Side-chain edits in a minibinder against a phage tail assembly chaperone

The starting design was a 72-residue helical minibinder, modelled against the phage XkdN-like tail assembly chaperone (TAC) from Eubacteriales. All structures and effects described here came from computer prediction rather than measurement.

Target sequence: MEEKRVFGPLTLPSGKVIKFREPLGIDKNNVMQMVPISEENLINGAMLIDEYVAAKCVIEIDGKETTGEYKTLFDDWKNKDITFYRRVYDKCVGMGAELQTEADKAADFLLKN

Starting design: MSIQQVFYRHIWSPDFQDFLREFRAYRDILDDDDDDDDDDDDDDDDARKAPIKRRLRRLKRRFLRKLRRLAQ

In silico complex, binder last:
């Protein structure tokens, strides 16, 4: 009974119109499996994993459903579109302060009981 | 515990995501100059970008130190 929250339509600076969804744990796990991590590239790898999850969450571009391919999705996007999408995405799917507070309260309750 | 194991356990934690978000914000400032018109500024790019590149290095080191501390 998982429900994916869908956002959009969102008009990007180029005029491109997209819809995107929130990521699920399986999306994150699948992307992490596809990005090799070493001690030398931890930061770059983390950045790439984060970008791939955001790209995987784009589900519609100009009225057409995406294929689910994420590794090359942004290759033909202008940087201003990518940056704009990421700022909106991060705000929509990030854990807000209210949810973090609720999680802390739940953890405190479980530790007492 | 290896640093890679700590990385996989904590990459999605709020603290690590805050580090990534801050790091990306500074990287985006560096990349934003690439979107400007082809107005050929003199080569003061190094002077303007040096403080930002230095802050990125400090964020990287802070991030790696945190991972190493968690691996202990």
């Amino acid at each position: 009974m998982e429900e994916k929250r869908v956002f959009g339509p969102l008009t990007l600076p180029s005029g491109k119109v997209i819809k995107f969804r929130e990521p699920l744990g399986i999306d994150k796990n699948n992307v992490m499996q596809m990005v090799p991590i070493s001690e030398e590239n931890l930061i770059n790898g983390a950045m790439l994993i984060d970008e791939y999850v955001a790209a995987k969450c784009v589900i519609e571009i100009d009225g057409k459903e995406t294929t689910g391919e994420y590794k090359t999705l942004f290759d033909d996007w202008k940087n201003k579109d990518i940056t704009f999408y990421r700022r909106v995405y991060d705000k929509c799917v990030g854990m807000g302060a209210e949810l973090q507070t609720e999680a802390d309260k739940a953890a405190d309750f479980l530790l007492k009981n | 515990m290896s640093i890679q194991q700590v990385f996989y356990r904590h990459i999605w934690s709020p603290d690590f995501q805050d580090f990534l978000r801050e790091f990306r914000a500074y990287r985006d400032i560096l990349d934003d100059d690439d979107d400007d018109d082809d107005d050929d500024d003199d080569d003061d790019d190094d002077a303007r970008k040096a403080p930002i590149k230095r802050r990125l290095r400090r964020l990287k080191r802070r991030f790696l130190r945190k991972l190493r501390r968690l691996a202990q």

The binder's first helix laid Ile3, Phe7, Tyr8 and Ile11 along a largely nonpolar target surface that included Ile37, Leu42, Ala46 and Ile49, and Trp12 of the following binder loop extended this patch. Its second helix covered target Ile43, Ala46 and Met47 and reached the charged Asp50, Arg86 and Asp90. From its third helix, Lys60 and Phe63 rested on target Ile43. Each variant was made from, and compared with, the best design so far, called the template.

The first variant changed binder leucine 20, a second-helix residue resting on target Ala46, to tyrosine. It was predicted to bind far more weakly and could not be placed reliably on the target. The larger, hydroxyl-bearing ring probably did not fit the space that leucine had occupied.

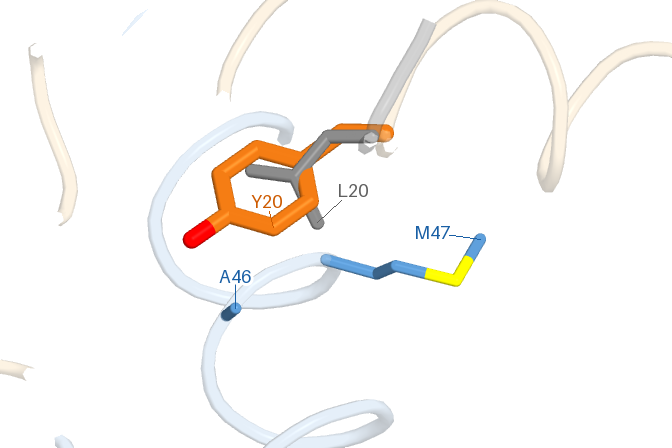
Binder leucine 20 to tyrosine beside target Ala46 and Met47, with the old side chain in gray, the new one in orange and target residues in blue. The close-ups each come from a single predicted structure, whose polar contacts are dashed; some don't hold up in repeat predictions, and the text doesn't count them.

Also in the second helix, arginine 24 to methionine was paired with aspartate 31 to threonine. Arg24 had formed salt bridges with target Asp50 and Asp90 while lying against Met47 and the like-charged Arg86, whereas Asp31 only grazed target Asn79. Predicted affinity was essentially unchanged, and the template stayed. Met24 touched only target Met47, but binder Phe16 now met target Ala46, and binder Arg21 paired with target Asp50, close to Arg86. The neighboring arginine may have compensated for the lost charge.

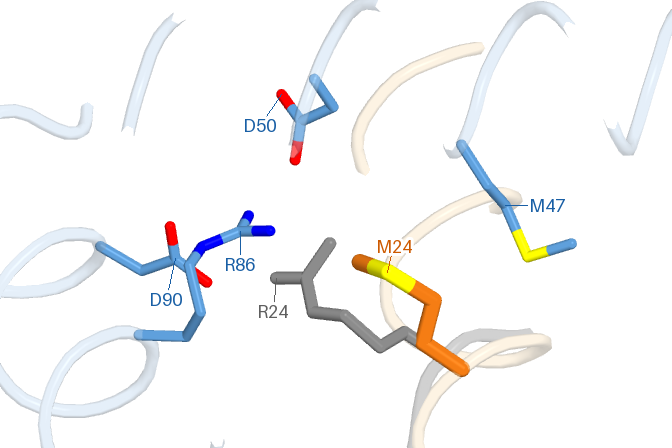
Binder arginine 24 to methionine, with target Met47, Asp50, Arg86 and Asp90.

Aspartate 35, in a binder loop at the edge of contact with target Asn79 and Lys80, was changed to glutamate. The edit was expected neither to help nor to hurt and was not kept. Glu35 found no lasting partner, consistent with a peripheral position.

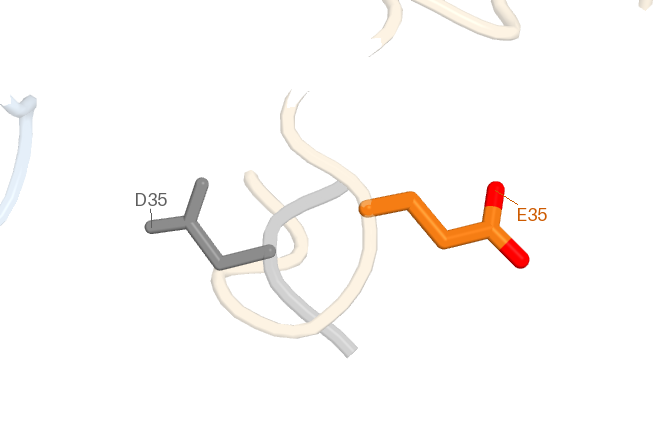
Binder aspartate 35 to glutamate, with the old binder overlaid on the new pose and no target residue near enough to draw.

Another variant combined aspartate 28 to glutamine with phenylalanine 63 to serine. Binder Asp28 had brushed target Thr83 from the second helix, and Phe63 had covered target Ile43. Together the edits were expected to reduce affinity, and both were dropped. No dependable binding arrangement emerged. Replacing a nonpolar ring with a small polar group may have left target Ile43 exposed, although neither edit was tested alone.

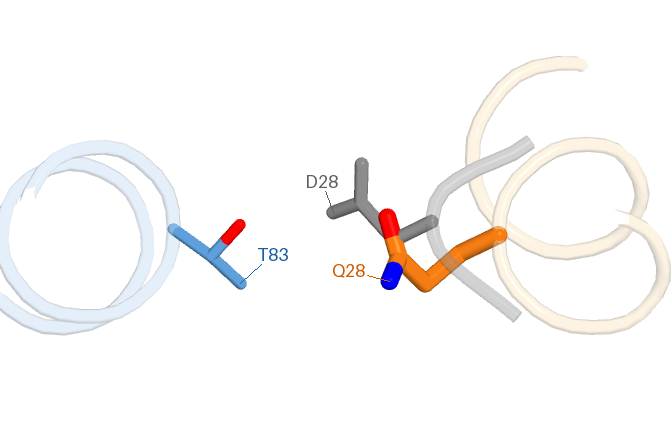
Binder aspartate 28 to glutamine, near target Thr83.

Phenylalanine 7 to isoleucine came together with aspartate 28 to glycine. The binder's Phe7 ring had sat among target Ile37, Leu42, Ala46 and Ile49, while Asp28 just reached target Thr83. This variant was predicted to bind much more weakly, and its position on the target was uncertain. Isoleucine branches next to the backbone and may have fitted poorly, and glycine may have destabilized the second helix, but the two effects could not be separated.

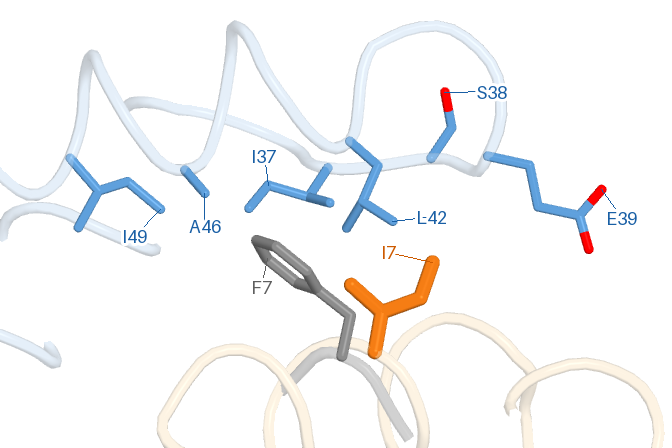
Binder phenylalanine 7 to isoleucine, among target Ile37, Ser38, Glu39, Leu42, Ala46 and Ile49.

Two second-helix edits followed, glutamine 17 to tyrosine and arginine 24 to aspartate. Binder Gln17 had made only glancing contact with target Asp50, while Arg24 bridged that residue and target Asp90. The pair was expected to hurt severely, and no trustworthy complex was obtained. A carboxylate facing two target carboxylates would plausibly be repelled, which would also explain why neutral methionine had been tolerated here. The bulky Tyr17 may have contributed as well.

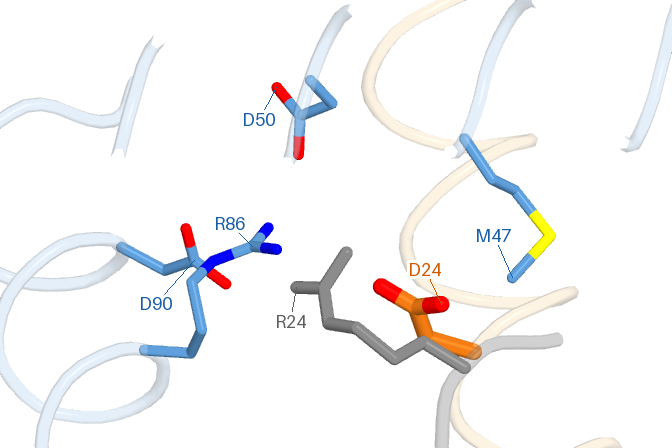
Binder arginine 24 to aspartate, with target Met47, Asp50, Arg86 and Asp90.

With the starting design still the template, phenylalanine 7 was changed to methionine, replacing the ring that touched target Ile37, Leu42, Ala46 and Ile49. The variant was predicted to bind more tightly and became the template. Met7 kept these contacts except Ile49. Binder Tyr8 gained a hydrogen bond to the backbone of target Val35, and binder Leu20 reached target Asp50, while binder Ile3 lost touch with target Glu39. A slimmer, more flexible side chain may have let the helices settle more favorably.

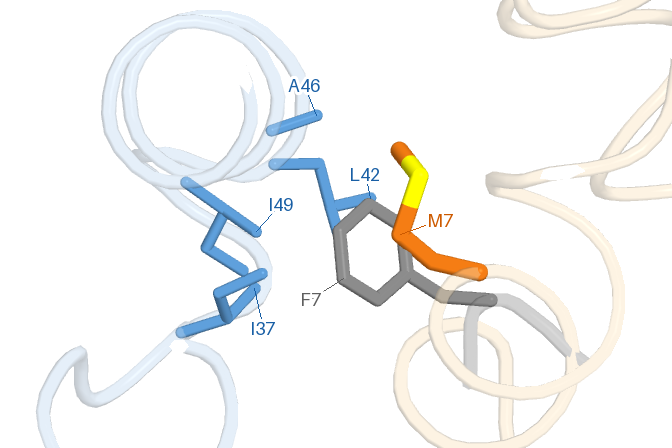
Binder phenylalanine 7 to methionine, among target Ile37, Leu42, Ala46 and Ile49.

One helical turn along, binder isoleucine 11, which lay on target Ala46 and Ile49, was shortened to valine. This was expected to reduce affinity sharply, and the variant had no well-defined placement. Since valine lacks just one carbon of isoleucine, the result suggested that the side chain needed its full reach to fill the space over these residues.

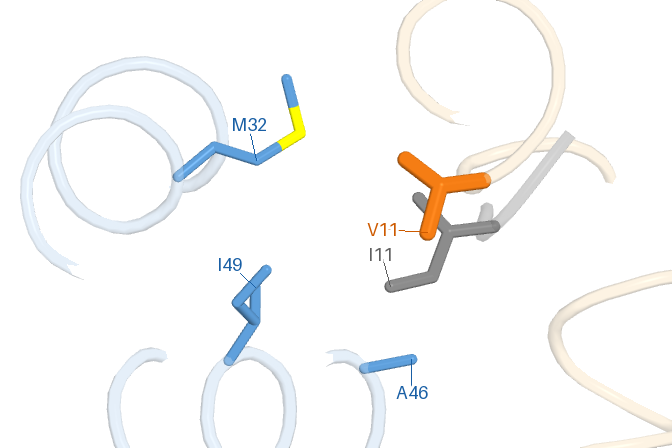
Binder isoleucine 11 to valine, with target Met32, Ala46 and Ile49.

Binder aspartate 28, still at the fringe of target Thr83, was next changed to asparagine. Predicted binding stayed about level, so the edit was set aside. Asn28 made the same faint contact, implying that the negative charge mattered little there.

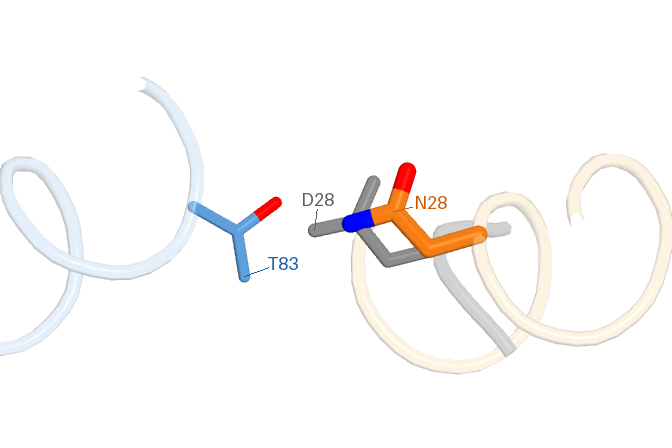
Binder aspartate 28 to asparagine, near target Thr83.

Tryptophan 12 to phenylalanine altered the binder loop residue that spanned target Lys28, Met32, Ile49 and Val53. Weaker binding was predicted, and tryptophan was retained. Phe12 still touched target Lys28, Met32 and Val53 but no longer Ile49. A single ring was probably too small to cover the patch as the fused rings had.

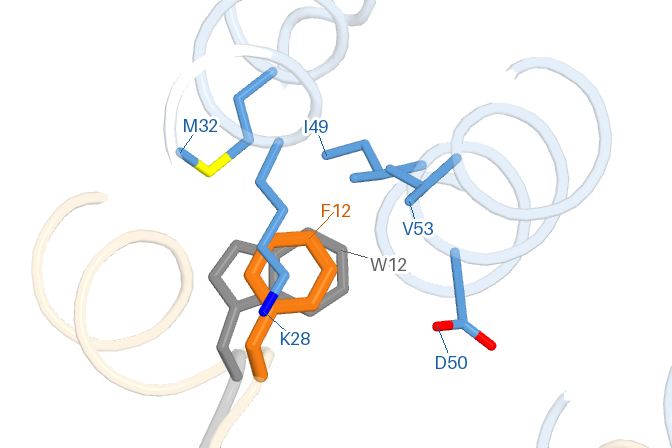
Binder tryptophan 12 to phenylalanine, with target Lys28, Met32, Ile49, Asp50 and Val53.

In the binder's third helix, leucine 64, which in this template leaned on target Ile43, was changed to methionine. Expected affinity hardly moved, and the template stood. Met64 reached target Leu42 as well as Ile43, so an added contact did not by itself bring a predicted gain.

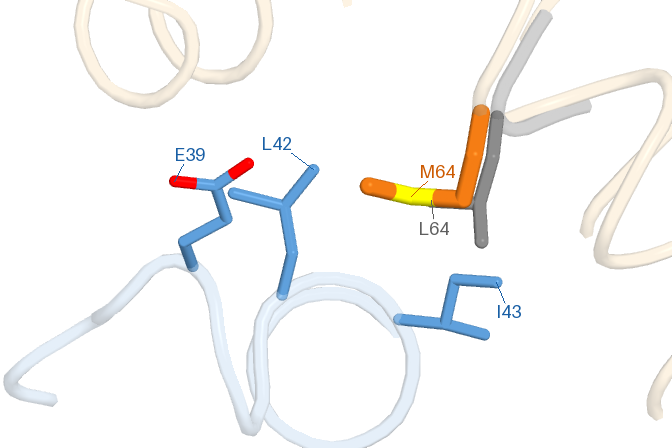
Binder leucine 64 to methionine, with target Glu39, Leu42 and Ile43.

Binder methionine 7, in contact with target Ile37, Leu42 and Ala46, was then changed to leucine. The edit was expected to enhance affinity and was carried forward. Leu7 itself touched only target Ala46, although binder Leu64 gained target Leu42, so the contacts did not readily explain the result. Leucine suits a helix and has less flexibility to lose on binding than methionine. Across the residues tried, the position seemed to prefer a medium-sized nonpolar chain without a branch next to the backbone.

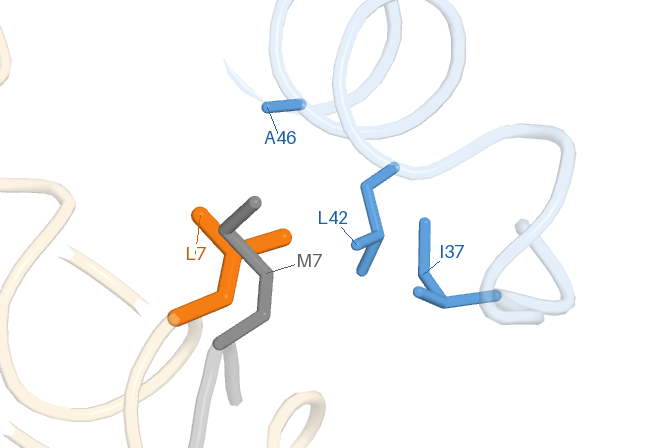
Binder methionine 7 to leucine, with target Ile37, Leu42 and Ala46.

Aspartate 31 to asparagine removed a charge from a second-helix position that by now had no persistent contact with the target. This variant was predicted to bind more tightly and replaced the template. Asn31 had no stable partner either, leaving the gain unexplained by contacts. Less repulsion within the binder's aspartate-rich stretch was one possibility, though threonine here had brought no net gain when paired with Met24.

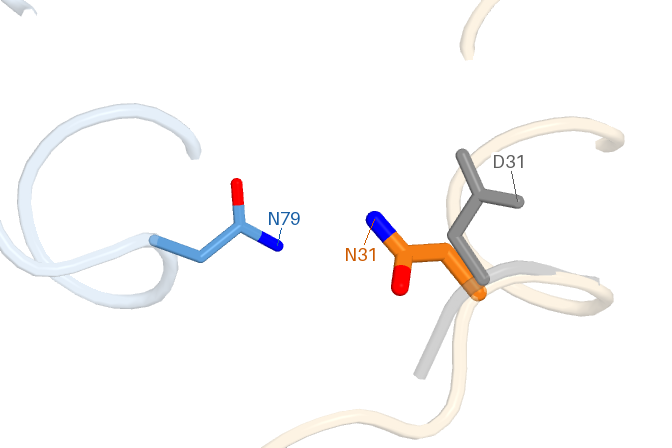
Binder aspartate 31 to asparagine near target Asn79, with the old binder overlaid on the new pose.

Binder tryptophan 12, still lying across target Lys28, Met32, Ile49 and Val53, was changed to glutamine. The edit was expected to hurt greatly, and no reliable bound structure resulted. Taken with the milder loss for phenylalanine, this suggested a need for broad nonpolar surface, which a small polar amide could not supply.

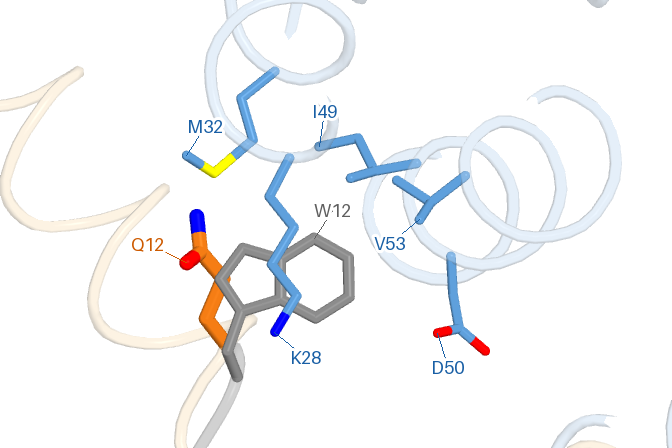
Binder tryptophan 12 to glutamine, overlaid on the template's pose, with target Lys28, Met32, Ile49, Asp50 and Val53.

In the binder's first helix, glutamine 4 to valine was combined with tyrosine 8 to arginine. Both old residues had touched target Ile37, and Tyr8 also met target Met32 and hydrogen-bonded to the backbone of target Val35. The pair was expected to help, and both edits entered the template. Val4 lay along target Ile37, Ser38 and Glu39, while Arg8 rested on target Met32 and bonded to the backbone of both Met32 and Val35. Binder Ile3 and Leu7 regained target Glu39 and Ile37, respectively, and binder Leu64 lost target Leu42. Valine may have fitted the target loop compactly, and arginine can donate hydrogen bonds to several carbonyls at once, but neither edit could be credited alone.

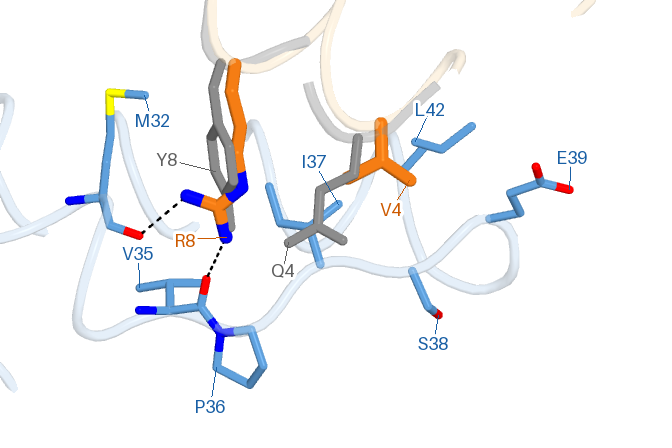
Binder tyrosine 8 to arginine and glutamine 4 to valine, with target Met32, Val35, Pro36, Ile37, Ser38, Glu39 and Leu42.

Binder isoleucine 3, which sat against target Glu39 and Leu42, was changed to leucine. The variant was predicted to bind about as tightly as the template and was not adopted. Leu3 made the same contacts, suggesting that this end of the helix accepted either shape.

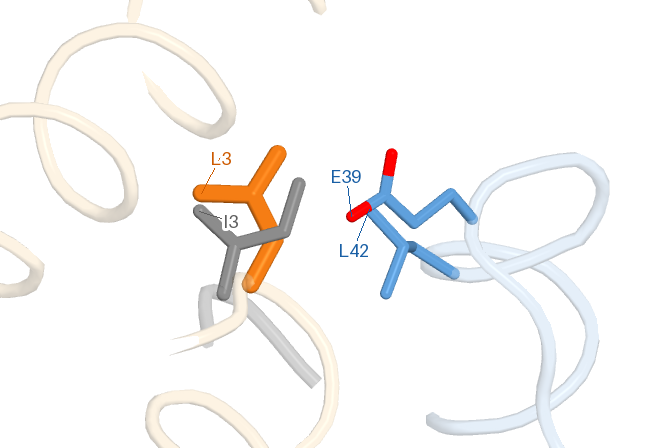
Binder isoleucine 3 to leucine, with target Glu39 and Leu42.

The best design overall therefore carried four edits: glutamine 4 to valine, phenylalanine 7 to leucine, tyrosine 8 to arginine and aspartate 31 to asparagine. It was predicted to bind far more tightly than the starting design, and its interface was modelled with confidence. In that model, binder Leu7 touched target Ile37, Leu42 and Ala46, binder Pro14 met target Gln100, and binder Arg27 formed a salt bridge with target Glu51.

Final design: MSIVQVLRRHIWSPDFQDFLREFRAYRDILNDDDDDDDDDDDDDDDARKAPIKRRLRRLKRRFLRKLRRLAQ

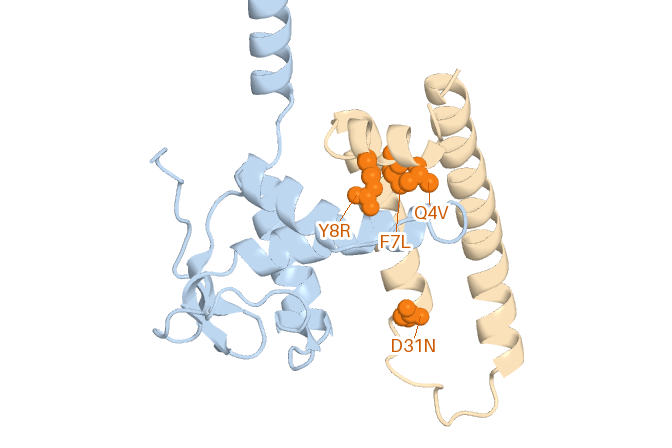
The whole final complex, with the target in pale blue, the binder in pale orange and side chains that differ from the start as orange spheres.

For this target, the predictions favored close coverage of the nonpolar surface running from Met32 to Val53. On the binder, that meant leucine at position 7, the full length of isoleucine at 11, the broad ring system of tryptophan at 12 and leucine rather than tyrosine at 20, with Phe23 and Phe63 over target Ile43. They also favored, as a pair, a compact nonpolar residue at 4 against the target loop and an arginine at 8 bonding to the target backbone. Asparagine was preferred to aspartate at binder position 31 for unclear reasons, while conservative edits at 3, 28, 35 and 64 made little difference. The predictions argued against shrinking position 11 or 12, making 12 polar or crowding 20. Less certainly, because the evidence came from paired edits, they also disfavored isoleucine at 7, glycine at 28, serine at 63 and an acid at 24 facing target Asp50 and Asp90.